Q: The target is a phosphotyrosine protein phosphatase I domain-containing protein from Bacilli.

Target sequence: MRHILFVCTGNTCRSPMAAAILKNKALEGIEVKSAGIFATNGSDASEHAKQVLENNQISCSHRSQPLTGAEVDWADLILTMTGSHKSVIQQHFPQAVEKVFTLKEFSGSGAFDLDVIDPFGGSMMEYEETFRELQQLIDKVIGKINE

Starting binder: SDEEVQNEFIRLMKEIQEAKNEEEALEPLKEMFEILKREVEGDEEFQREYERLLALFDGMDEDEMSYDEIMHFADRPFNILFRAQKKRRRRQ

The predicted pose of the binder on its target:
Amino acid sequence: MRHILFVCTGNTCRSPMAAAILKNKALEGIEVKSAGIFATNGSDASEHAKQVLENNQISCSHRSQPLTGAEVDWADLILTMTGSHKSVIQQHFPQAVEKVFTLKEFSGSGAFDLDVIDPFGGSMMEYEETFRELQQLIDKVIGKINE
Amino acid sequence: SDEEVQNEFIRLMKEIQEAKNEEEALEPLKEMFEILKREVEGDEEFQREYERLLALFDGMDEDEMSYDEIMHFADRPFNILFRAQKKRRRRQ
């Protein structure tokens, strides 16, 4: 069983979408969670994030949670949305240094652009662009994990 | 140092997370903008990014910003800081 944890700032936009996308693949031996470095507990995913997932026939049952040592320890792999997220985790959770990567870094994207941009406050179009980017990156993650 | 500035941003983000109301959350966000302005001085690329971000913030109604909007917005100056510092390190 491999435990994958997606992390962003608030756990209401990027990481819930990433988690839902991977959960929807229903891969055997994979469990998925998400958390936010500065998240509060119990918030719903943003309306645009839920709408994009629904438009793509992906169910989302999400309540935000802060990133804690318990969730860090639960994870076998931590995938962050940005390099700054990765840096914060490495500083505050030294046990995670060898298992934390940005999503783009882990998927094999270019060295200069490691970030998935926060669509918060944007239009449905911006959320759809973020969703498609996450979908492509997660497909690459799946290929890497299975190989 | 770059690490000290990053730690200051983390402290300010934690102040936003722990704020009792939106007014208290706005003050750390404004402080992040002031620090970022100094950190990107002399780099035209990031100075332009800072100016675009500041214009976006100035166009928002502070009295109507929710806590979630303030927290999510604060992610943007932190992202610019990190990228600017990374660029500076590569030139050294």
């Amino acid at each position: 069983m491999r435990h994958i944890l997606f992390v962003c700032t608030g756990n209401t936009c990027r990481s819930p979408m990433a988690a839902a996308i991977l959960k929807n693949k229903a891969l055997e031996g994979i469990e998925v969670k998400s958390a936010g470095i500065f998240a509060t507990n119990g918030s719903d995913a943003s309306e645009h994030a839920k709408q994009v997932l629904e438009n793509n026939q992906i169910s989302c049952s999400h309540r935000s949670q802060p990133l804690t040592g318990a969730e860090v320890d639960w994870a076998d792999l931590i995938l962050t949305m940005t390099g700054s997220h990765k840096s914060v985790i490495q500083q505050h959770f030294p046990q995670a240094v060898e298992k934390v990567f940005t999503l783009k870094e882990f998927s094999g994207s270019g060295a200069f652009d490691l970030d998935v941009i926060d669509p918060f406050g944007g239009s449905m179009m911006e959320y759809e662009e973020t969703f498609r980017e996450l979908q492509q990156l997660i497909d690459k993650v799946i290929g890497k994990i299975n190989e | 140092s770059d690490e000290e500035v990053q730690n200051e941003f983390i402290r300010l983000m934690k102040e936003i997370q722990e704020a009792k109301n939106e007014e208290e959350a706005l003050e750390p966000l404004k402080e992040m903008f002031e620090i970022l302005k100094r950190e990107v001085e002399g780099d035209e690329e990031f100075q332009r990014e800072y100016e675009r971000l500041l214009a976006l913030f100035d166009g928002m109604d502070e009295d109507e910003m929710s806590y979630d909007e303030i927290m999510h917005f604060a992610d943007r100056p932190f992202n610019i800081l990190f990228r600017a510092q990374k660029k500076r390190r590569r030139r050294q």

A: All structures and outcomes here are computed predictions, not measurements.

Q: In the first round, is the binder mutation p.Asn79Thr predicted to help or hurt?

A: Neither. Asn79, on the binder's fourth helix, hydrogen-bonds to target Asp115, which threonine only grazes. That bond seems dispensable, and the starting design remains the template for comparison.

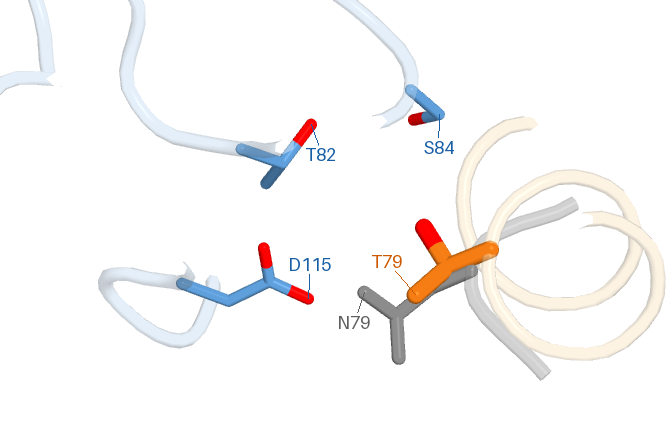
p.Asn79Thr beside target Thr82, Ser84 and Asp115, with the old side chain gray, the new orange and target residues blue. These views use one predicted model apiece and draw its polar contacts as dashes; the discussion ignores those that don't recur across predictions.

Q: Does p.Glu3Asp/p.Glu69Ile/p.Phe82Ile make a better or worse predicted binder?

A: A worse one. In the template, Glu3 brushes target Gln91, Glu69 rests on target Phe120, and Phe82 covers target Gly83, Ser84 and Ser87. The variant cannot be placed reliably, leaving the cause unclear.

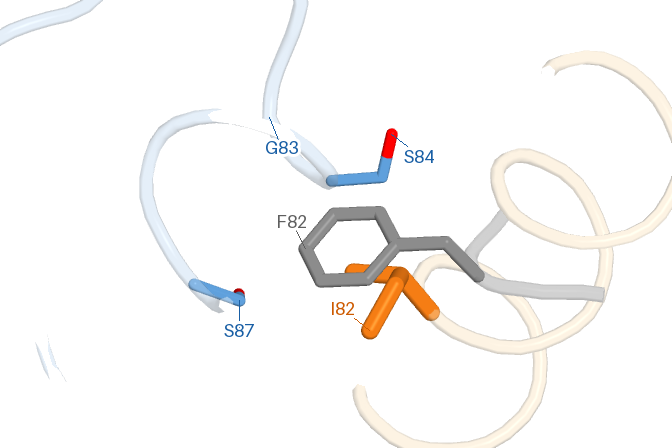
p.Phe82Ile near target Gly83, Ser84 and Ser87.

Q: Does p.Phe78Leu weaken or strengthen the modelled grip?

A: It is essentially unchanged. The fourth-helix ring lies against target Val88, while the smaller leucine just skims target Ser84. Losing that packing appears tolerable, but the template keeps Phe78.

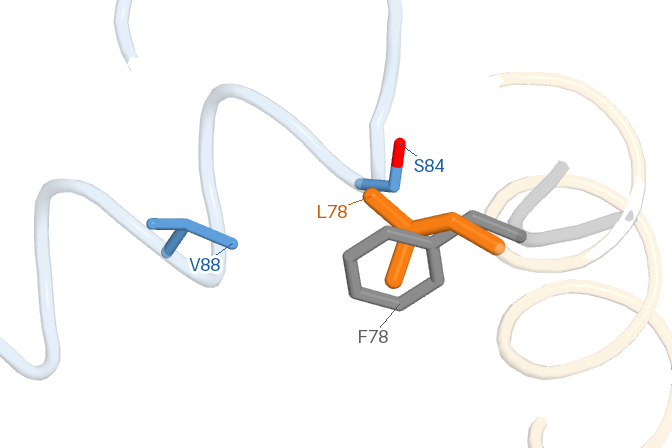
p.Phe78Leu near target Ser84 and Val88.

Q: Where does p.Gln17Ile/p.His72Leu fall: stronger, weaker or unchanged predicted binding?

A: Weaker. Gln17, on the first helix, hydrogen-bonds to the backbone of target Phe38 and Ala39, and His72 to target Thr12 and Asp118. Neither hydrocarbon replacement can make such bonds, which may be why no dependable binding arrangement emerges.

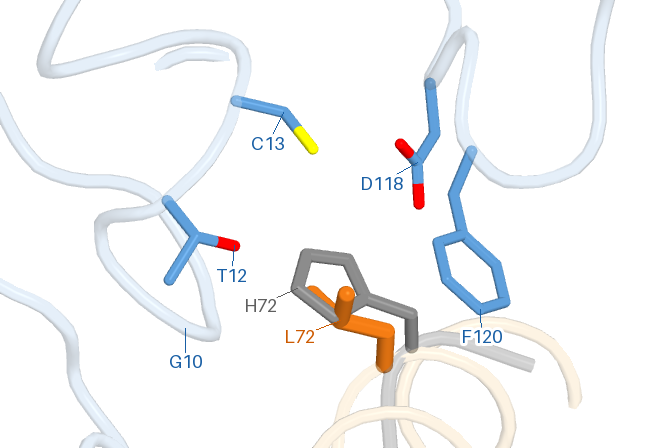
p.His72Leu near target Thr12, Cys13, Asp118 and Phe120.

Q: Is p.Asn79Lys/p.Phe82Tyr expected to help or hurt?

A: It hurts. A long, charged chain replaces the asparagine bonded to target Asp115, and the ring over target Gly83 and Ser84 gains a hydroxyl. The modelled complex becomes uncertain, and either mutation could be responsible.

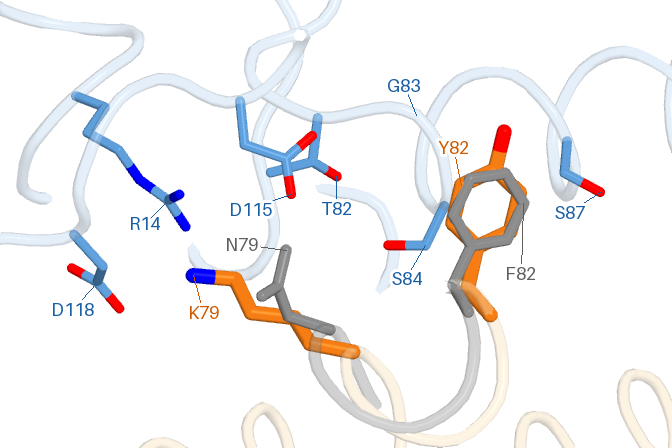
p.Asn79Lys/p.Phe82Tyr near target Gly83, Ser84, Ser87 and Asp115.

Q: Is the binder predicted to be better or worse with p.Asn79His?

A: It stays comparable. Histidine gives up the hydrogen bond to target Asp115 for a glancing contact, again suggesting that the bond matters little. The template is unchanged.

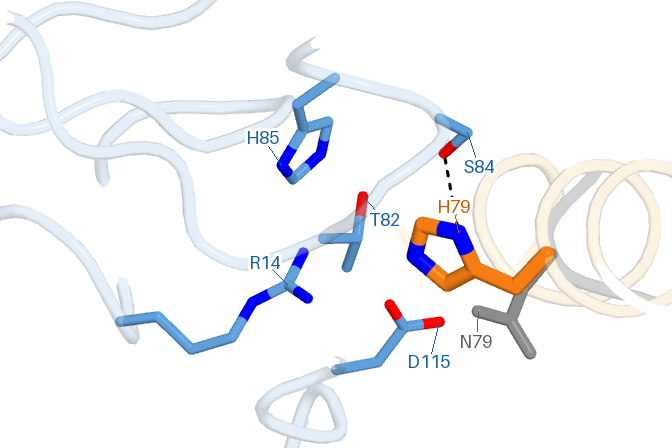
p.Asn79His near target Thr82, Ser84 and Asp115.

Q: What does p.Ile10Val/p.Glu27Val do to the predicted grip?

A: Essentially nothing, so neither is kept. Valine preserves the first helix's hydrophobic contact with target Val88 and His92, and also meets target Phe38. Position 27, on the second helix, has no lasting target contact either way.

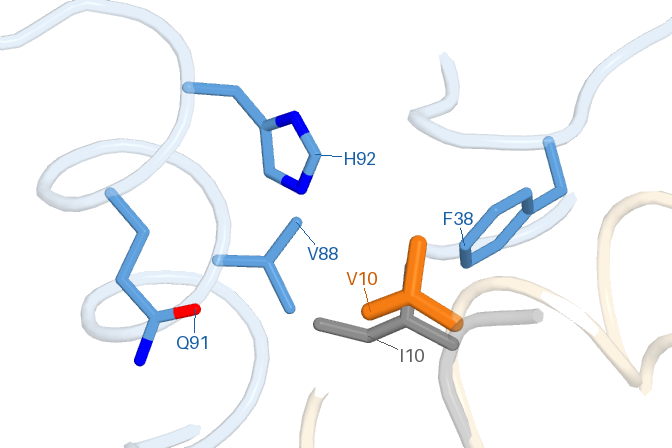
p.Ile10Val near target Phe38, Val88 and His92.

Q: How would you class p.Asn7Ala/p.Phe82Ile: stronger, weaker or no change in the predictions?

A: No change, and the template stands. Alanine, like Asn7, only brushes target Gln91. Isoleucine still covers target Gly83 and Ser84, though not Ser87. Its acceptance here suggests that the second round's setback involved position 3 or 69.

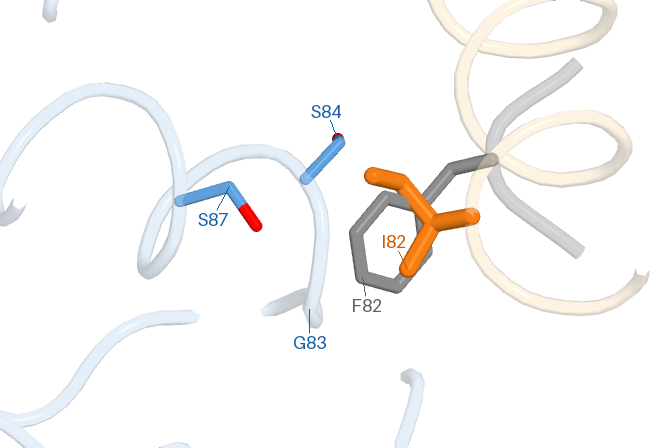
p.Phe82Ile near target Gly83, Ser84 and Ser87.

Q: Do the predictions say p.Gln6Phe/p.Arg76Lys/p.Arg83Asn helps or hurts?

A: It helps, and this becomes the template. Phe6 trades glutamine's hydrogen bonds with target Ser87 and Gln91 for hydrophobic packing against target Val88. Lys76 keeps arginine's bond to the backbone of target Phe120, leans on that residue and forms a salt bridge with target Asp118.

Asn83 hydrogen-bonds to target Asp115, which Arg83 hardly reached, while Asn79 shifts to target Thr82 and Ser84. Binder Met60 and Phe73 also close in on target Phe120. The gain cannot be assigned to any one mutation.

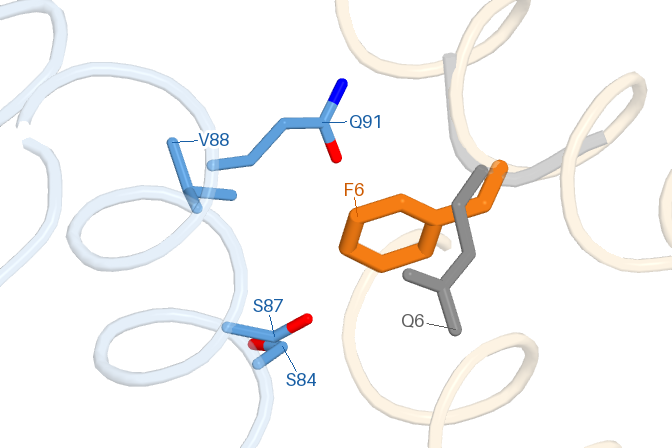
p.Gln6Phe near target Ser87, Val88 and Gln91.

Q: Does p.Phe73Trp/p.Asn83Arg give a better or worse modelled binder?

A: A comparable one, which is not carried forward. The bulkier tryptophan loses touch with target Phe120, and arginine drops the bond to target Asp115. The contacts do not explain why this costs so little.

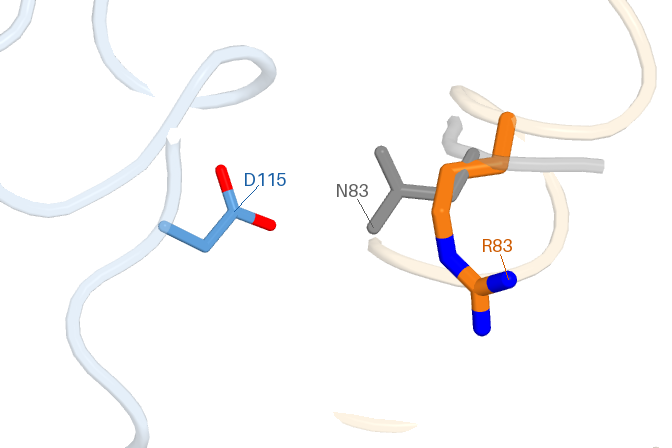
p.Asn83Arg near target Asp115.

Q: Is p.Asn79Tyr expected to loosen or tighten the grip?

A: To loosen it. Tyrosine bonds to target Asp115 but abandons asparagine's bonds to target Thr82 and Ser84, and binder Met60 and Phe73 come off target Phe120. Since threonine and histidine are tolerated on the earlier template, the larger ring may simply be too bulky.

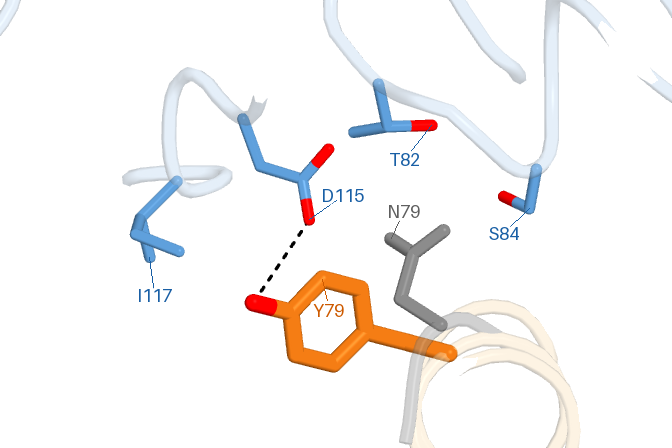
p.Asn79Tyr near target Thr82, Ser84 and Asp115.

Q: Stronger, weaker or unchanged: what is predicted for p.Asp75Leu?

A: Much weaker. Asp75, in the middle of the fourth helix, forms a salt bridge with target Arg14 and hydrogen-bonds to target Thr9 and His85. Leucine can do none of this, and no reliable placement is found. The carboxylate looks like an anchor, despite the nearby negative charge of target Asp118.

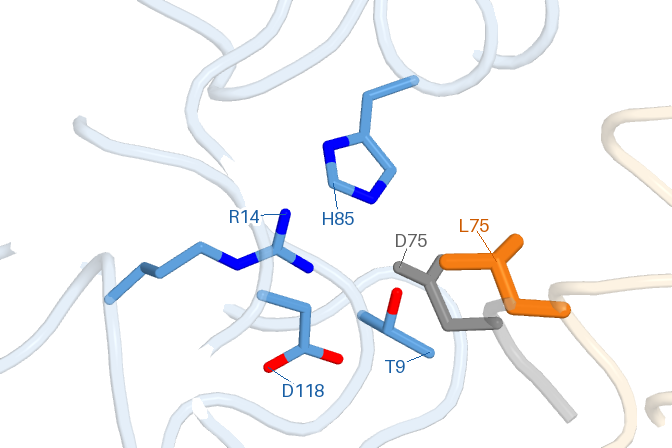
p.Asp75Leu near target Thr9, Arg14, His85 and Asp118.

Q: Does p.Glu3Gln/p.Glu69Asp help or hurt predicted binding?

A: It helps, giving a new template. Glu3 has no stable contact by now, whereas neutral Gln3 hydrogen-bonds to target Gln91. Asp69 keeps glutamate's charge and its contact with target Phe120 on a shorter chain, and binder Ile10 now reaches target Phe38. Either mutation might supply the benefit.

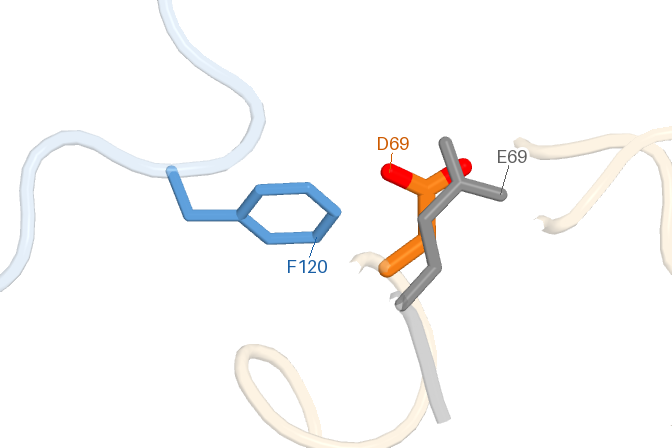
p.Glu69Asp beside target Phe120.

Q: Is the predicted binder better or worse after p.Phe6Tyr/p.Asn83Glu?

A: Far worse. Phe6 lies against target Ser87 and Val88, while tyrosine instead bonds to the Val88 backbone and rests on target Gln91. Glu83 replaces the hydrogen bond to target Asp115 with a like charge beside it. Repulsion is a plausible cause, though the altered packing may contribute.

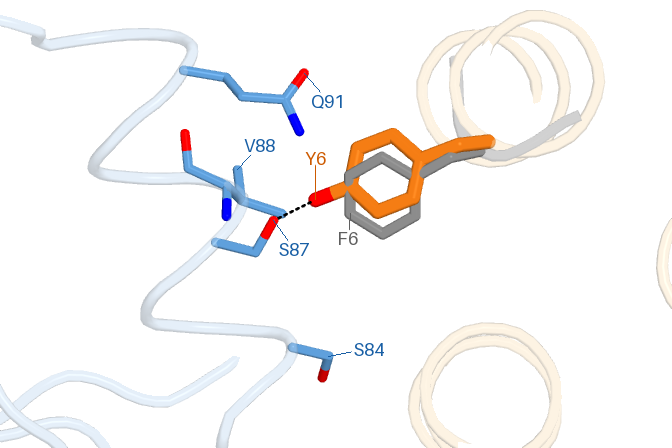
p.Phe6Tyr near target Ser87, Val88 and Gln91.

Q: Does p.Phe73Leu weaken or strengthen the computed grip?

A: It strengthens it, and Leu73 joins the template. Leucine meets target Phe120 as phenylalanine does, while binder Asp68 gains a hydrogen bond to target Thr12 and His72 settles against target Asp118. A few contacts fade, but the smaller side chain may let the fourth helix sit more snugly.

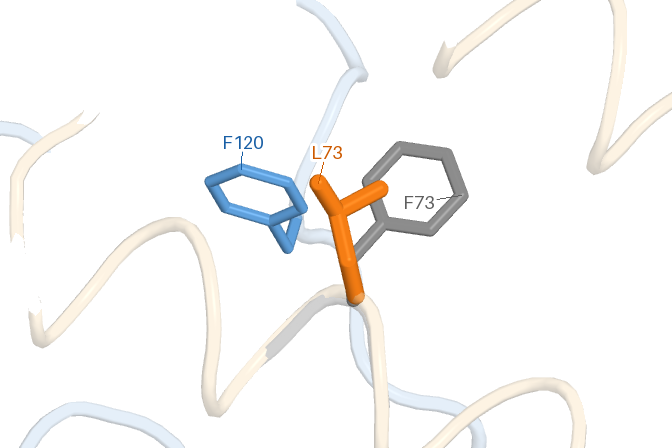
p.Phe73Leu beside target Phe120.

Q: Which predicted category fits p.His72Tyr: stronger, weaker or no change?

A: Weaker, by a wide margin. Histidine links target Thr12 and Asp118 through hydrogen bonds. Tyrosine bonds to Thr12 and the backbone there and at target Cys13, but loses Asp118, and binder Asp68 leaves Thr12. The new bonds apparently cannot replace histidine's compact bridge.

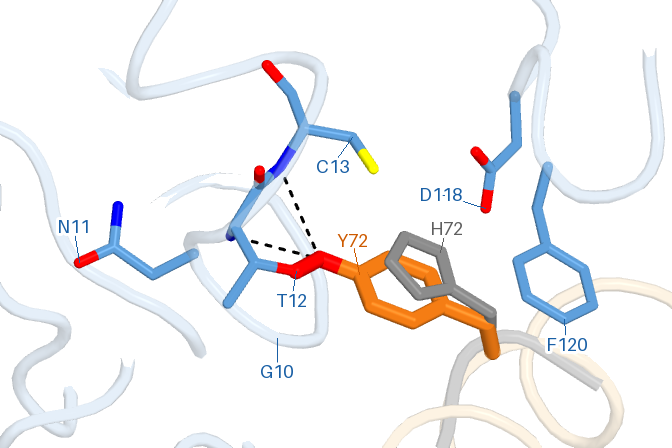
p.His72Tyr near target Thr12, Cys13, Asp118 and Phe120.

Q: Is p.Met60Phe/p.Phe78Tyr predicted to help or hurt?

A: It hurts badly. Position 60, in a binder loop, still touches target Phe120. Tyr78 retains the packing against target Ser84 and Val88 and adds a bond to the Ser84 backbone. However, binder Asp75 loses its bond to target His85, and His72 its packing against target Asp118. Extra bulk at either site may disturb these anchors.

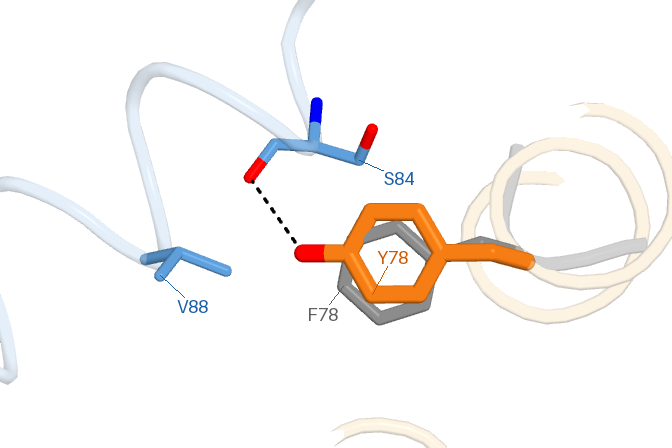
p.Phe78Tyr near target Ser84 and Val88.

Q: Does p.Asn7Tyr/p.Asp69Glu yield a better or worse predicted binder?

A: A worse one. Tyr7 keeps the hydrogen bond Asn7 now makes to target Gln91 and also lies against it, but binder Gln3 loses its own bond there. Glu69 still touches target Phe120. Crowding around Gln91 or undoing the earlier shortening at 69 could explain it.

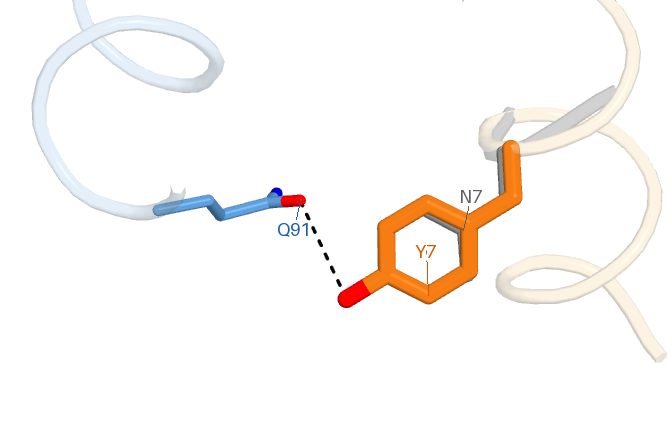
p.Asn7Tyr beside target Gln91.

Q: Which design is best overall?

A: The template from the p.Phe73Leu round, which is predicted to bind far better than the start, with a confidently modelled interface. It carries p.Glu3Gln/p.Gln6Phe/p.Glu69Asp/p.Phe73Leu/p.Arg76Lys/p.Arg83Asn.

Final binder: SDQEVFNEFIRLMKEIQEAKNEEEALEPLKEMFEILKREVEGDEEFQREYERLLALFDGMDEDEMSYDDIMHLADKPFNILFNAQKKRRRRQ

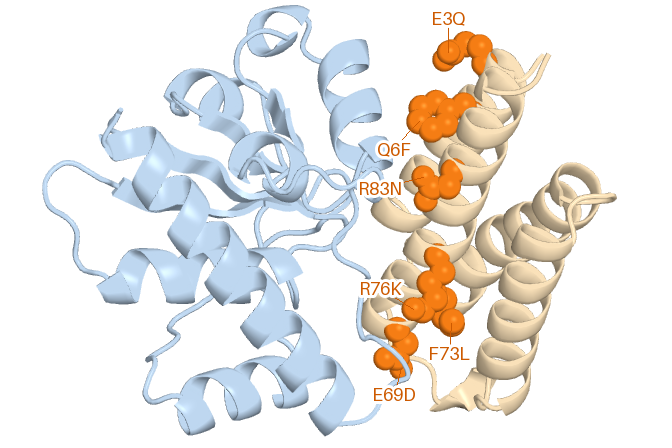
The final complex, with the target pale blue, the binder pale orange and side chains that differ from the start as orange spheres.

Q: What does this target want from a binder?

A: The predictions favor a polar center on the fourth helix: a carboxylate at 75 facing target Arg14, Thr9 and His85, and histidine at 72 bridging target Thr12 and Asp118. Around target Phe120 they favor leucine over phenylalanine at 73, accompanied by Met60, Asp69 and Lys76.

Along the first helix, the favored design sets hydrophobic Phe6, Ile10 and Met13 against the target's Val88 and Phe38 surface, with the amides of Gln3 and Asn7 meeting target Gln91. Several of these residues are only tested in combination, so their individual worth is uncertain. Binder positions 78 and 82 accept smaller hydrophobic side chains, and 79 suits modest polar ones.

The predictions argue against leucine at 75 and tyrosine at 72 or 79. Less certainly, they disfavor an acid at 83 beside target Asp115 and added bulk at 7, 60 or 78, even when it brings a new contact.